# Substitutions in a minibinder against a Thalassobaculum response regulator receiver domain-containing protein

Target, a response regulator receiver domain-containing protein from Thalassobaculum (possibly one domain of it): MPIERQILLLEDDLIQTMLFRAAVDGVLGAVMNFTDVSDAFTIMQRSRIDLCVVDLGIFTHPGVFHEEGGNRFITQVRRDVSRTTPIIVATSGRKPESLIASFRAGADDYVLKDEGLNKVIDRIRIWISELPIQEHQLDAKRARILKFLENAQKNKLDLPE

Starting minibinder: SRKRNKRIRDDLNIRERQVKSAKRRVKKMLKEVDEDDDLDEDDRRNNRKVLLKALKDLDAEYKKVLRKKRKVDEEDDD

Nothing was measured in the laboratory; every structure and outcome below is a computed prediction.

(1) The first candidate carried R15M in binder helix 1 and V50F in helix 2. R15 had rested against target L14, and V50 against target A22 and A23. It ranked lower than the starting design, which remained the baseline for comparison. The binder could not be placed on the target with confidence. A phenyl ring may have been too bulky for the spot valine filled, although the loss of arginine could also have contributed.

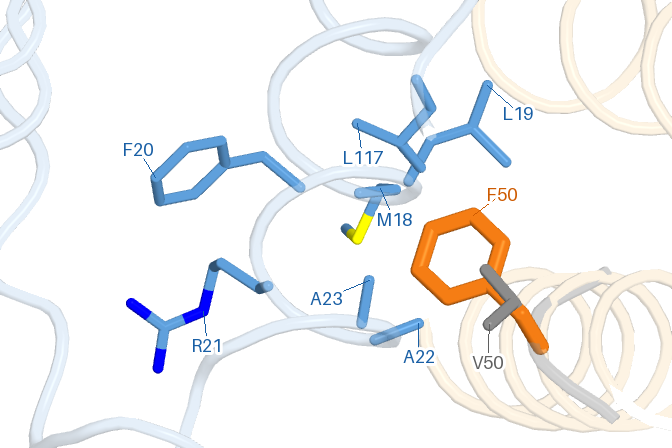
Close-up of V50F overlaid on the baseline pose near target L19, A22, A23 and L117, with the old side chain in gray, the new one in orange and target residues in blue. Dashes in these pictures mark polar contacts in a single prediction; the discussion ignores those that don't recur across predictions.

(2) A22W and V50Y put an aromatic residue on each binder helix. The binder's A22 had contacted target L14 and I15, while V50 lay against the target's A22 and A23. The pair ranked lower and was dropped. No reliable binding mode emerged. Both substitutions greatly enlarged a small interface residue, so crowding at either position was plausible.

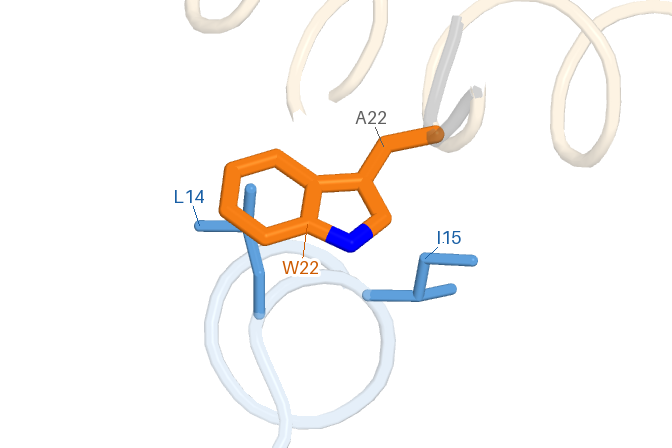
Binder substitution A22W overlaid on the baseline pose, with target L14 and I15.

(3) M29F replaced a helix 1 methionine that lay against target L19. The baseline stayed in place, as this candidate ranked lower. Its position on the target was uncertain. Both residues are hydrophobic, which suggested a problem of shape: methionine can bend around a neighboring leucine in ways that a rigid ring cannot.

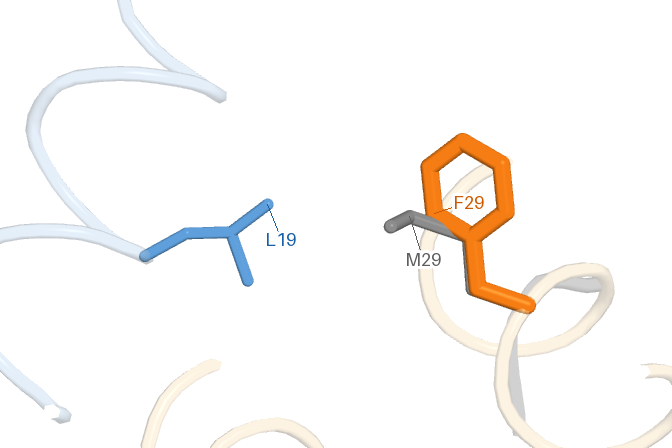
M29F overlaid on the baseline pose beside target L19.

(4) V50I added one carbon to the helix 2 valine that contacted target A22 and A23. This candidate ranked higher and became the baseline. I50 kept the contact with A23 and reached target L117 in place of A22, while binder R15 lost its packing against target L14. Isoleucine probably filled this nonpolar spot a little more fully while preserving valine's branching next to the backbone.

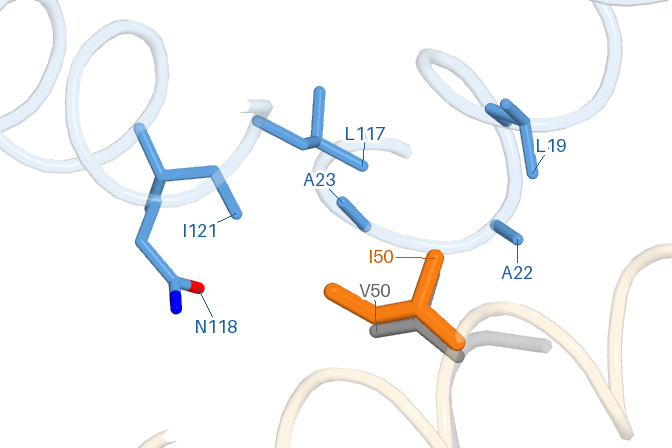
V50I among target L19, A22, A23, L117, N118 and I121.

(5) D43T and K53W were combined in helix 2. D43 had only grazed target N118, whereas K53 lay against target A22. The result ranked far lower, and neither substitution was kept. The prediction did not settle on a dependable arrangement. Exchanging a slender, charged lysine for a broad indole ring seemed the more disruptive change, but its effect was not separated from that of D43T.

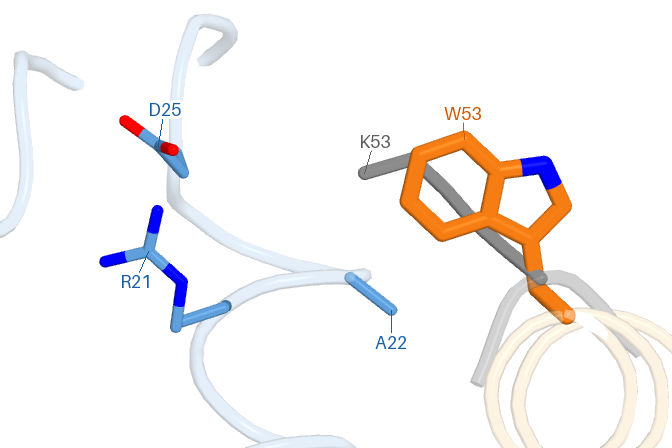
K53W with target R21, A22 and D25.

(6) The next candidate combined R25Y in helix 1 with D57L and L58A in helix 2. R25 had contacted target I15, D57 had brushed target M18, and L58 had contacted target L14 and M18. It ranked higher, and all three substitutions were carried forward. Y25 stayed on I15, A58 retained only M18, and L57 lay across target M18, R21 and A22. Elsewhere, binder V19 gained contact with target L14 and I50 with target A22. The binder's A22 lost its packing against L14, and its N46 and N47 lost hydrogen bonds to target N118. Replacing a carboxylate with leucine beside a methionine plausibly helped, though no single substitution could be credited.

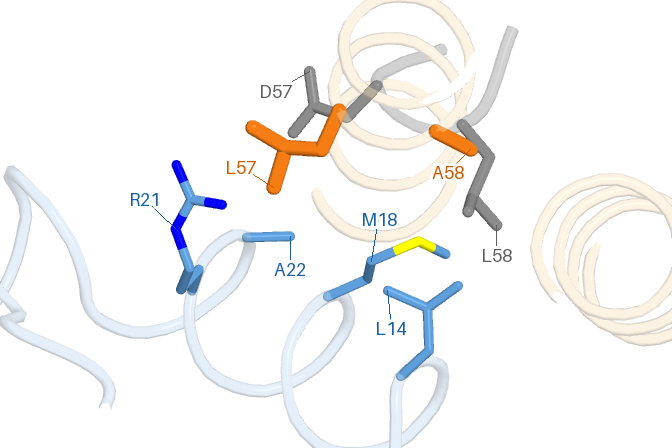
D57L and L58A with target L14, M18, R21 and A22.

(7) R15Y and A58F changed one residue on each binder helix. In the baseline, R15 contacted target L14 and A58 contacted target M18. Together they ranked higher, giving a new baseline. Y15 lay against L14, F58 spanned target L14, I15 and M18, and binder E61 also came to rest on M18. The two rings probably covered this hydrophobic stretch of target helix better than arginine and alanine had, although their separate shares were unknown.

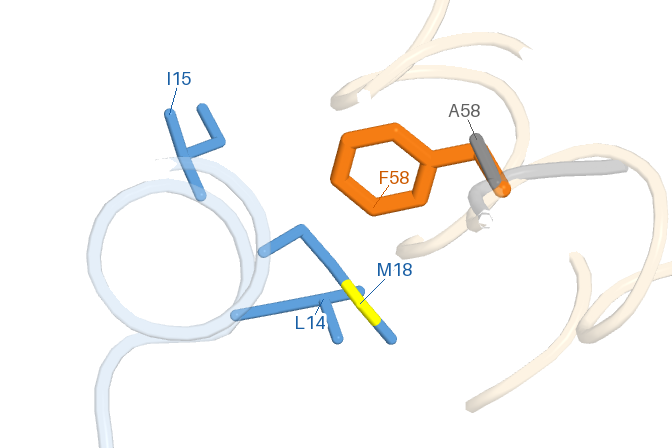
A58F with target L14, I15 and M18.

(8) K53I was made alone in helix 2. The lysine had lain against target A22 and donated a hydrogen bond to the backbone of D25, in a target loop. The candidate ranked far lower and was discarded. I53 still contacted A22, but the hydrogen bond was gone. Nonpolar contact thus appeared insufficient here: lysine offers both a hydrocarbon stem to lie on the helix and an amino group to meet a backbone carbonyl.

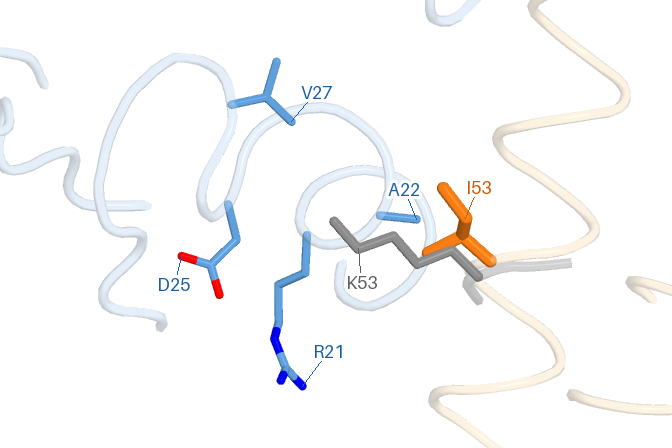
K53I with target R21, A22, D25 and V27.

(9) F58Y added a hydroxyl group to the helix 2 ring that contacted target L14, I15 and M18. This substitution ranked far lower, so F58 was retained. The complex was no longer predicted with confidence. The hydroxyl may have been forced among nonpolar side chains, with too little room or no hydrogen-bonding partner to make up for its burial.

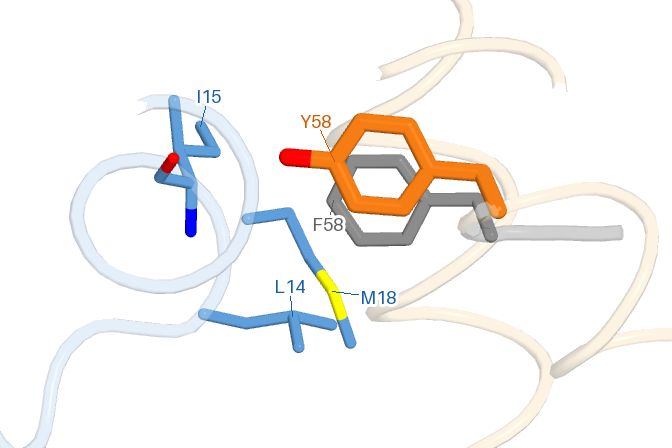
F58Y with target L14, I15 and M18.

(10) I50K, K53M and L57W changed successive turns of helix 2. I50 had contacted target A23, K53 had lain on target A22 while hydrogen-bonding to the backbone of target D25, and L57 had covered target M18, R21 and A22. Ranking far lower, the candidate was set aside. The binder adopted a different pose, in which K50 grazed target L14, M53 had no consistent partner and W57 lay against target I15. A charge at a nonpolar site, a lost hydrogen-bond donor and a much larger side chain could each have upset the earlier fit.

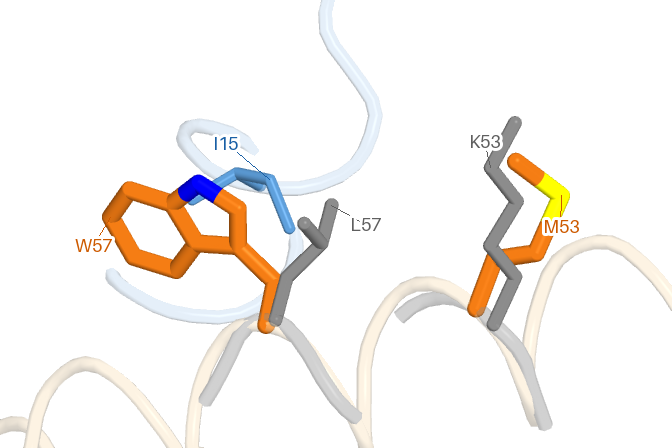
L57W and K53M with target I15, shown with the baseline binder superposed on the candidate's pose.

(11) Q18E in helix 1 was paired with N47K in helix 2. Both original residues were peripheral, with Q18 brushing target L14 and N47 brushing target N118. The pair ranked higher and entered the baseline. E18 still touched L14 only lightly, and K47 made no persistent contact with the target. The contacts did not explain the gain; an effect on the binder's own helices or charge distribution was possible.

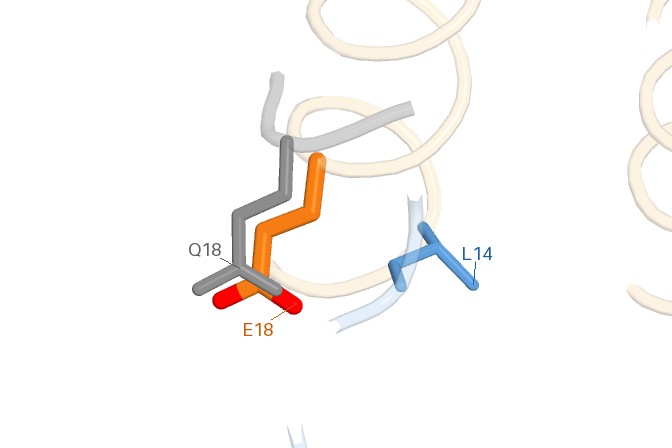
Q18E beside target L14.

(12) F58Y was tested again, now in the baseline containing E18 and K47, where F58 still contacted target L14, I15 and M18. Once more it ranked far lower and was not adopted. As before, the binder had no well-defined placement. The repetition supported the inference that this site accommodated a plain phenyl ring much better than one bearing a polar tip.

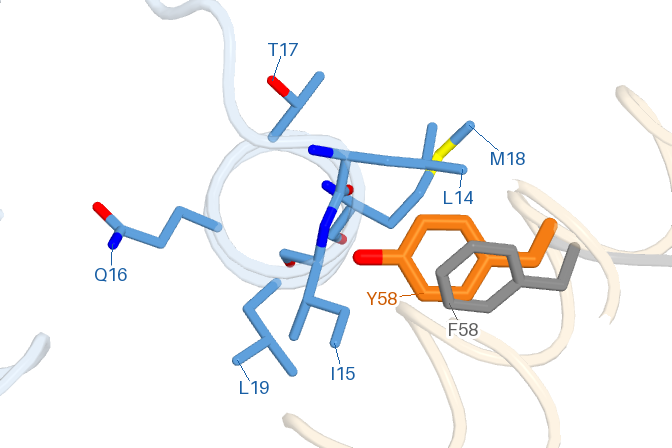
F58Y overlaid on the baseline pose, with target residues L14 through L19.

(13) This candidate carried E18L and V19S in helix 1 and K53V in helix 2. E18 and V19 had each grazed target L14, and K53 had both contacted target A22 and hydrogen-bonded to its backbone. It ranked far lower, leaving the baseline unchanged. No trustworthy pose was obtained. Valine, like isoleucine, cannot donate a side-chain hydrogen bond, so K53V was a likely contributor, though the helix 1 substitutions could not be excluded.

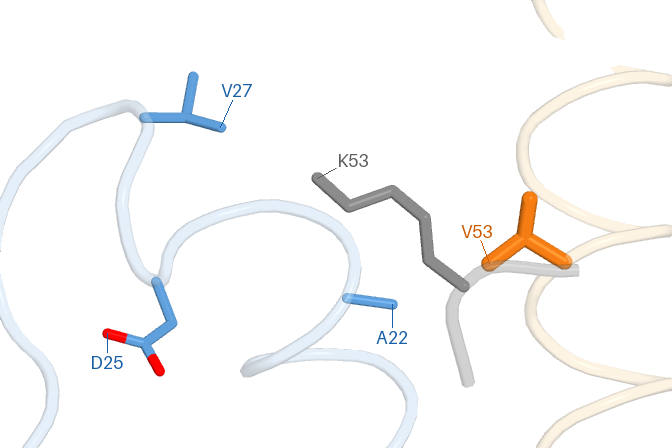
K53V with target A22, D25 and V27.

(14) K28Q removed a positive charge from a helix 1 position that had no lasting contact with the target. The ranking was essentially unchanged, and the baseline kept K28. Q28 likewise stayed clear of the target. Both side chains are polar and comfortable in a helix, and away from the interface the difference between them apparently mattered little.

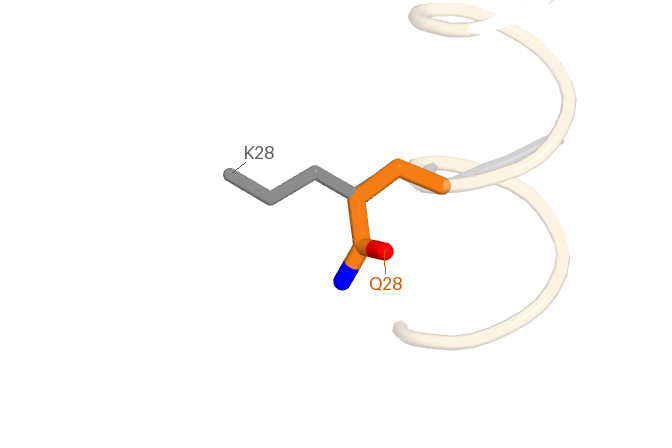
K28Q, with no target residue near enough to be drawn.

(15) Y15A removed the helix 1 ring that rested on target L14. The candidate ranked far lower, and the tyrosine was kept. Without it, the binder could not be docked convincingly. Because this was the only substitution, it showed that the prediction depended heavily on Y15, probably because a methyl group was too short to cover L14.

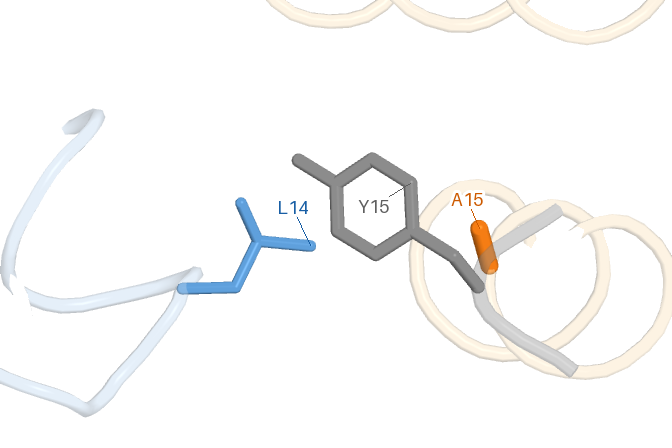
Y15A beside target L14.

(16) E18V in helix 1 was combined with E61P in helix 2. E18 had lightly touched target L14, and E61 had lain against target M18. The combination ranked far lower and was abandoned. The binder moved to another surface, where V18 contacted target L99, Y110 and L149, and P61 had no regular partner. Proline lacks the backbone NH needed for helical hydrogen bonding and may have distorted helix 2 near F58. The exposed valine may also have encouraged the alternative placement.

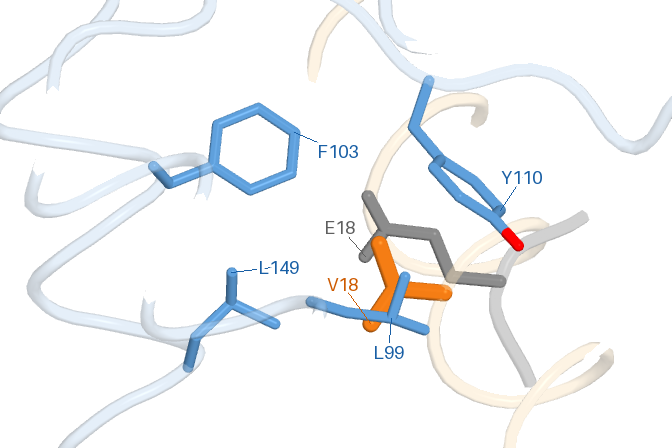
E18V with target L99, F103, Y110 and L149, shown with the baseline binder superposed on the candidate's pose.

(17) V19A and M29L in helix 1 were made together with E61L in helix 2. V19 and M29 had been in marginal contact with target L14 and L19, respectively, while E61 rested on target M18. The baseline was retained, since the three together ranked far lower. The predicted placement was unreliable and did not reveal which was responsible. As with M29F, methionine had been replaced by a less flexible hydrophobic residue, but either of the other changes could have mattered as much.

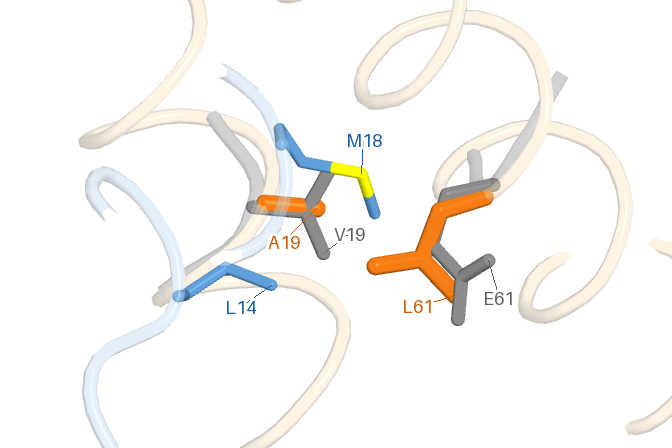
E61L and V19A overlaid on the baseline pose, with target L14 and M18.

(18) A22G removed the methyl group of the binder's A22, which contacted target L14 and I15 from helix 1. This candidate ranked higher and took over as the baseline. G22 only skimmed I15, so added contact at this position did not account for the gain. Glycine usually destabilizes a helix, but here it may have left room for the target to settle against neighboring binder residues. That reading was consistent with the lower rank of the candidate containing A22W.

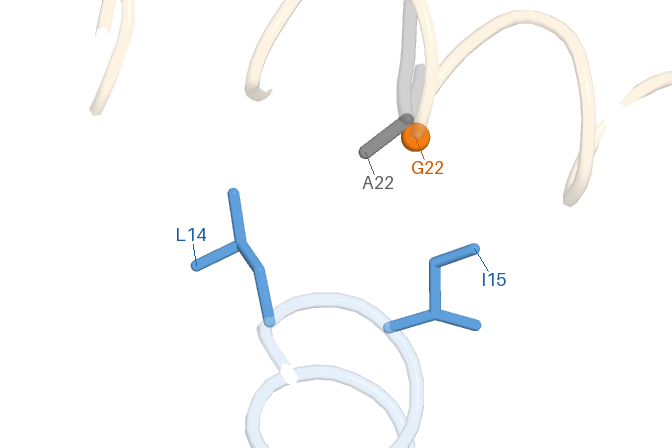
Binder substitution A22G with target L14 and I15.

(19) I50L and F58S were combined in helix 2. I50 had contacted target A23, and F58 had covered target L14, I15 and M18. The candidate ranked far lower, and both substitutions were rejected. Its binding mode was unresolved. Serine removed the ring and, like tyrosine, brought a hydroxyl to a nonpolar patch. Since alanine had been tolerated there earlier, polarity may have mattered as well as size, though leucine's different branching at position 50 could also have contributed.

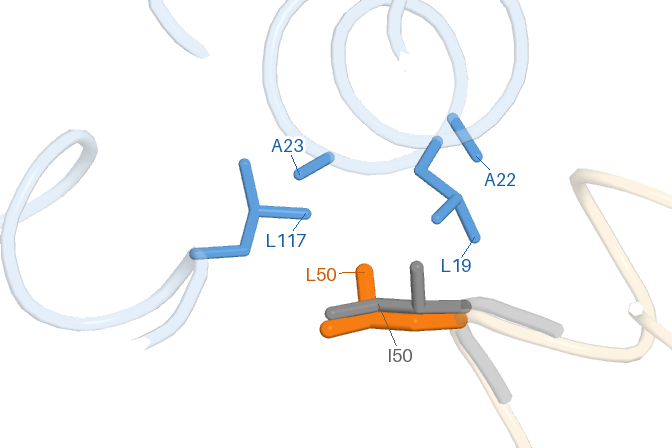
I50L with target L19, A22, A23 and L117.

The best design overall was candidate 18, which ranked far higher than the starting design and had a confidently predicted interface. It differed from the start by R15Y, Q18E, A22G, R25Y, N47K, V50I, D57L and L58F.

Final minibinder: SRKRNKRIRDDLNIYEREVKSGKRYVKKMLKEVDEDDDLDEDDRRNKRKILLKALKLFDAEYKKVLRKKRKVDEEDDD

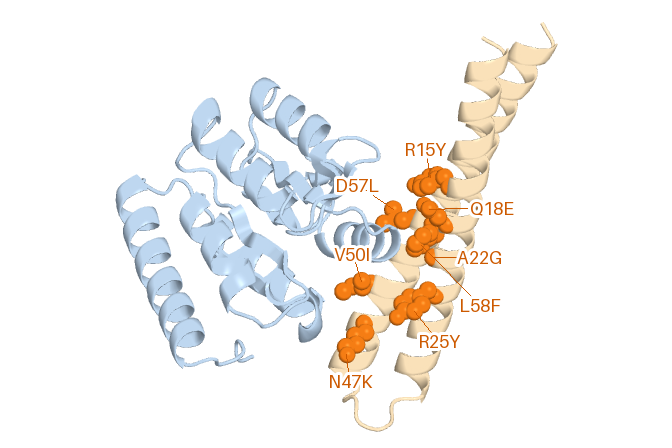
The whole final complex, with the target in pale blue, the binder in pale orange and the side chains that differ from the start as orange spheres.

The predictions favored a binder that covered the largely nonpolar target helix from L14 to A23 with closely fitted side chains. From binder helix 1, Y15 lay on target L14, Y25 on I15 and M29 on L19. From helix 2, F58 spanned target L14, I15 and M18, L57 covered M18, R21 and A22, I50 met A23, and E61 rested on M18. Binder K53 added a polar anchor, lying against target A22 and hydrogen-bonding to its backbone.

Single substitutions gave the clearest preferences: a large side chain such as tyrosine at binder position 15, glycine over alanine at 22, methionine over phenylalanine at 29, isoleucine over valine at 50, a long hydrogen-bond donor such as lysine at 53, and phenylalanine over tyrosine at 58. Y25, L57, E18 and K47 were supported only as parts of combinations. The predictions most clearly disfavored truncating Y15, replacing K53 with a hydrophobic residue and placing a hydroxyl at 58. On the weaker evidence of combined substitutions, they also argued against aromatic bulk at 22 or 50, a charge at 50 and proline at 61.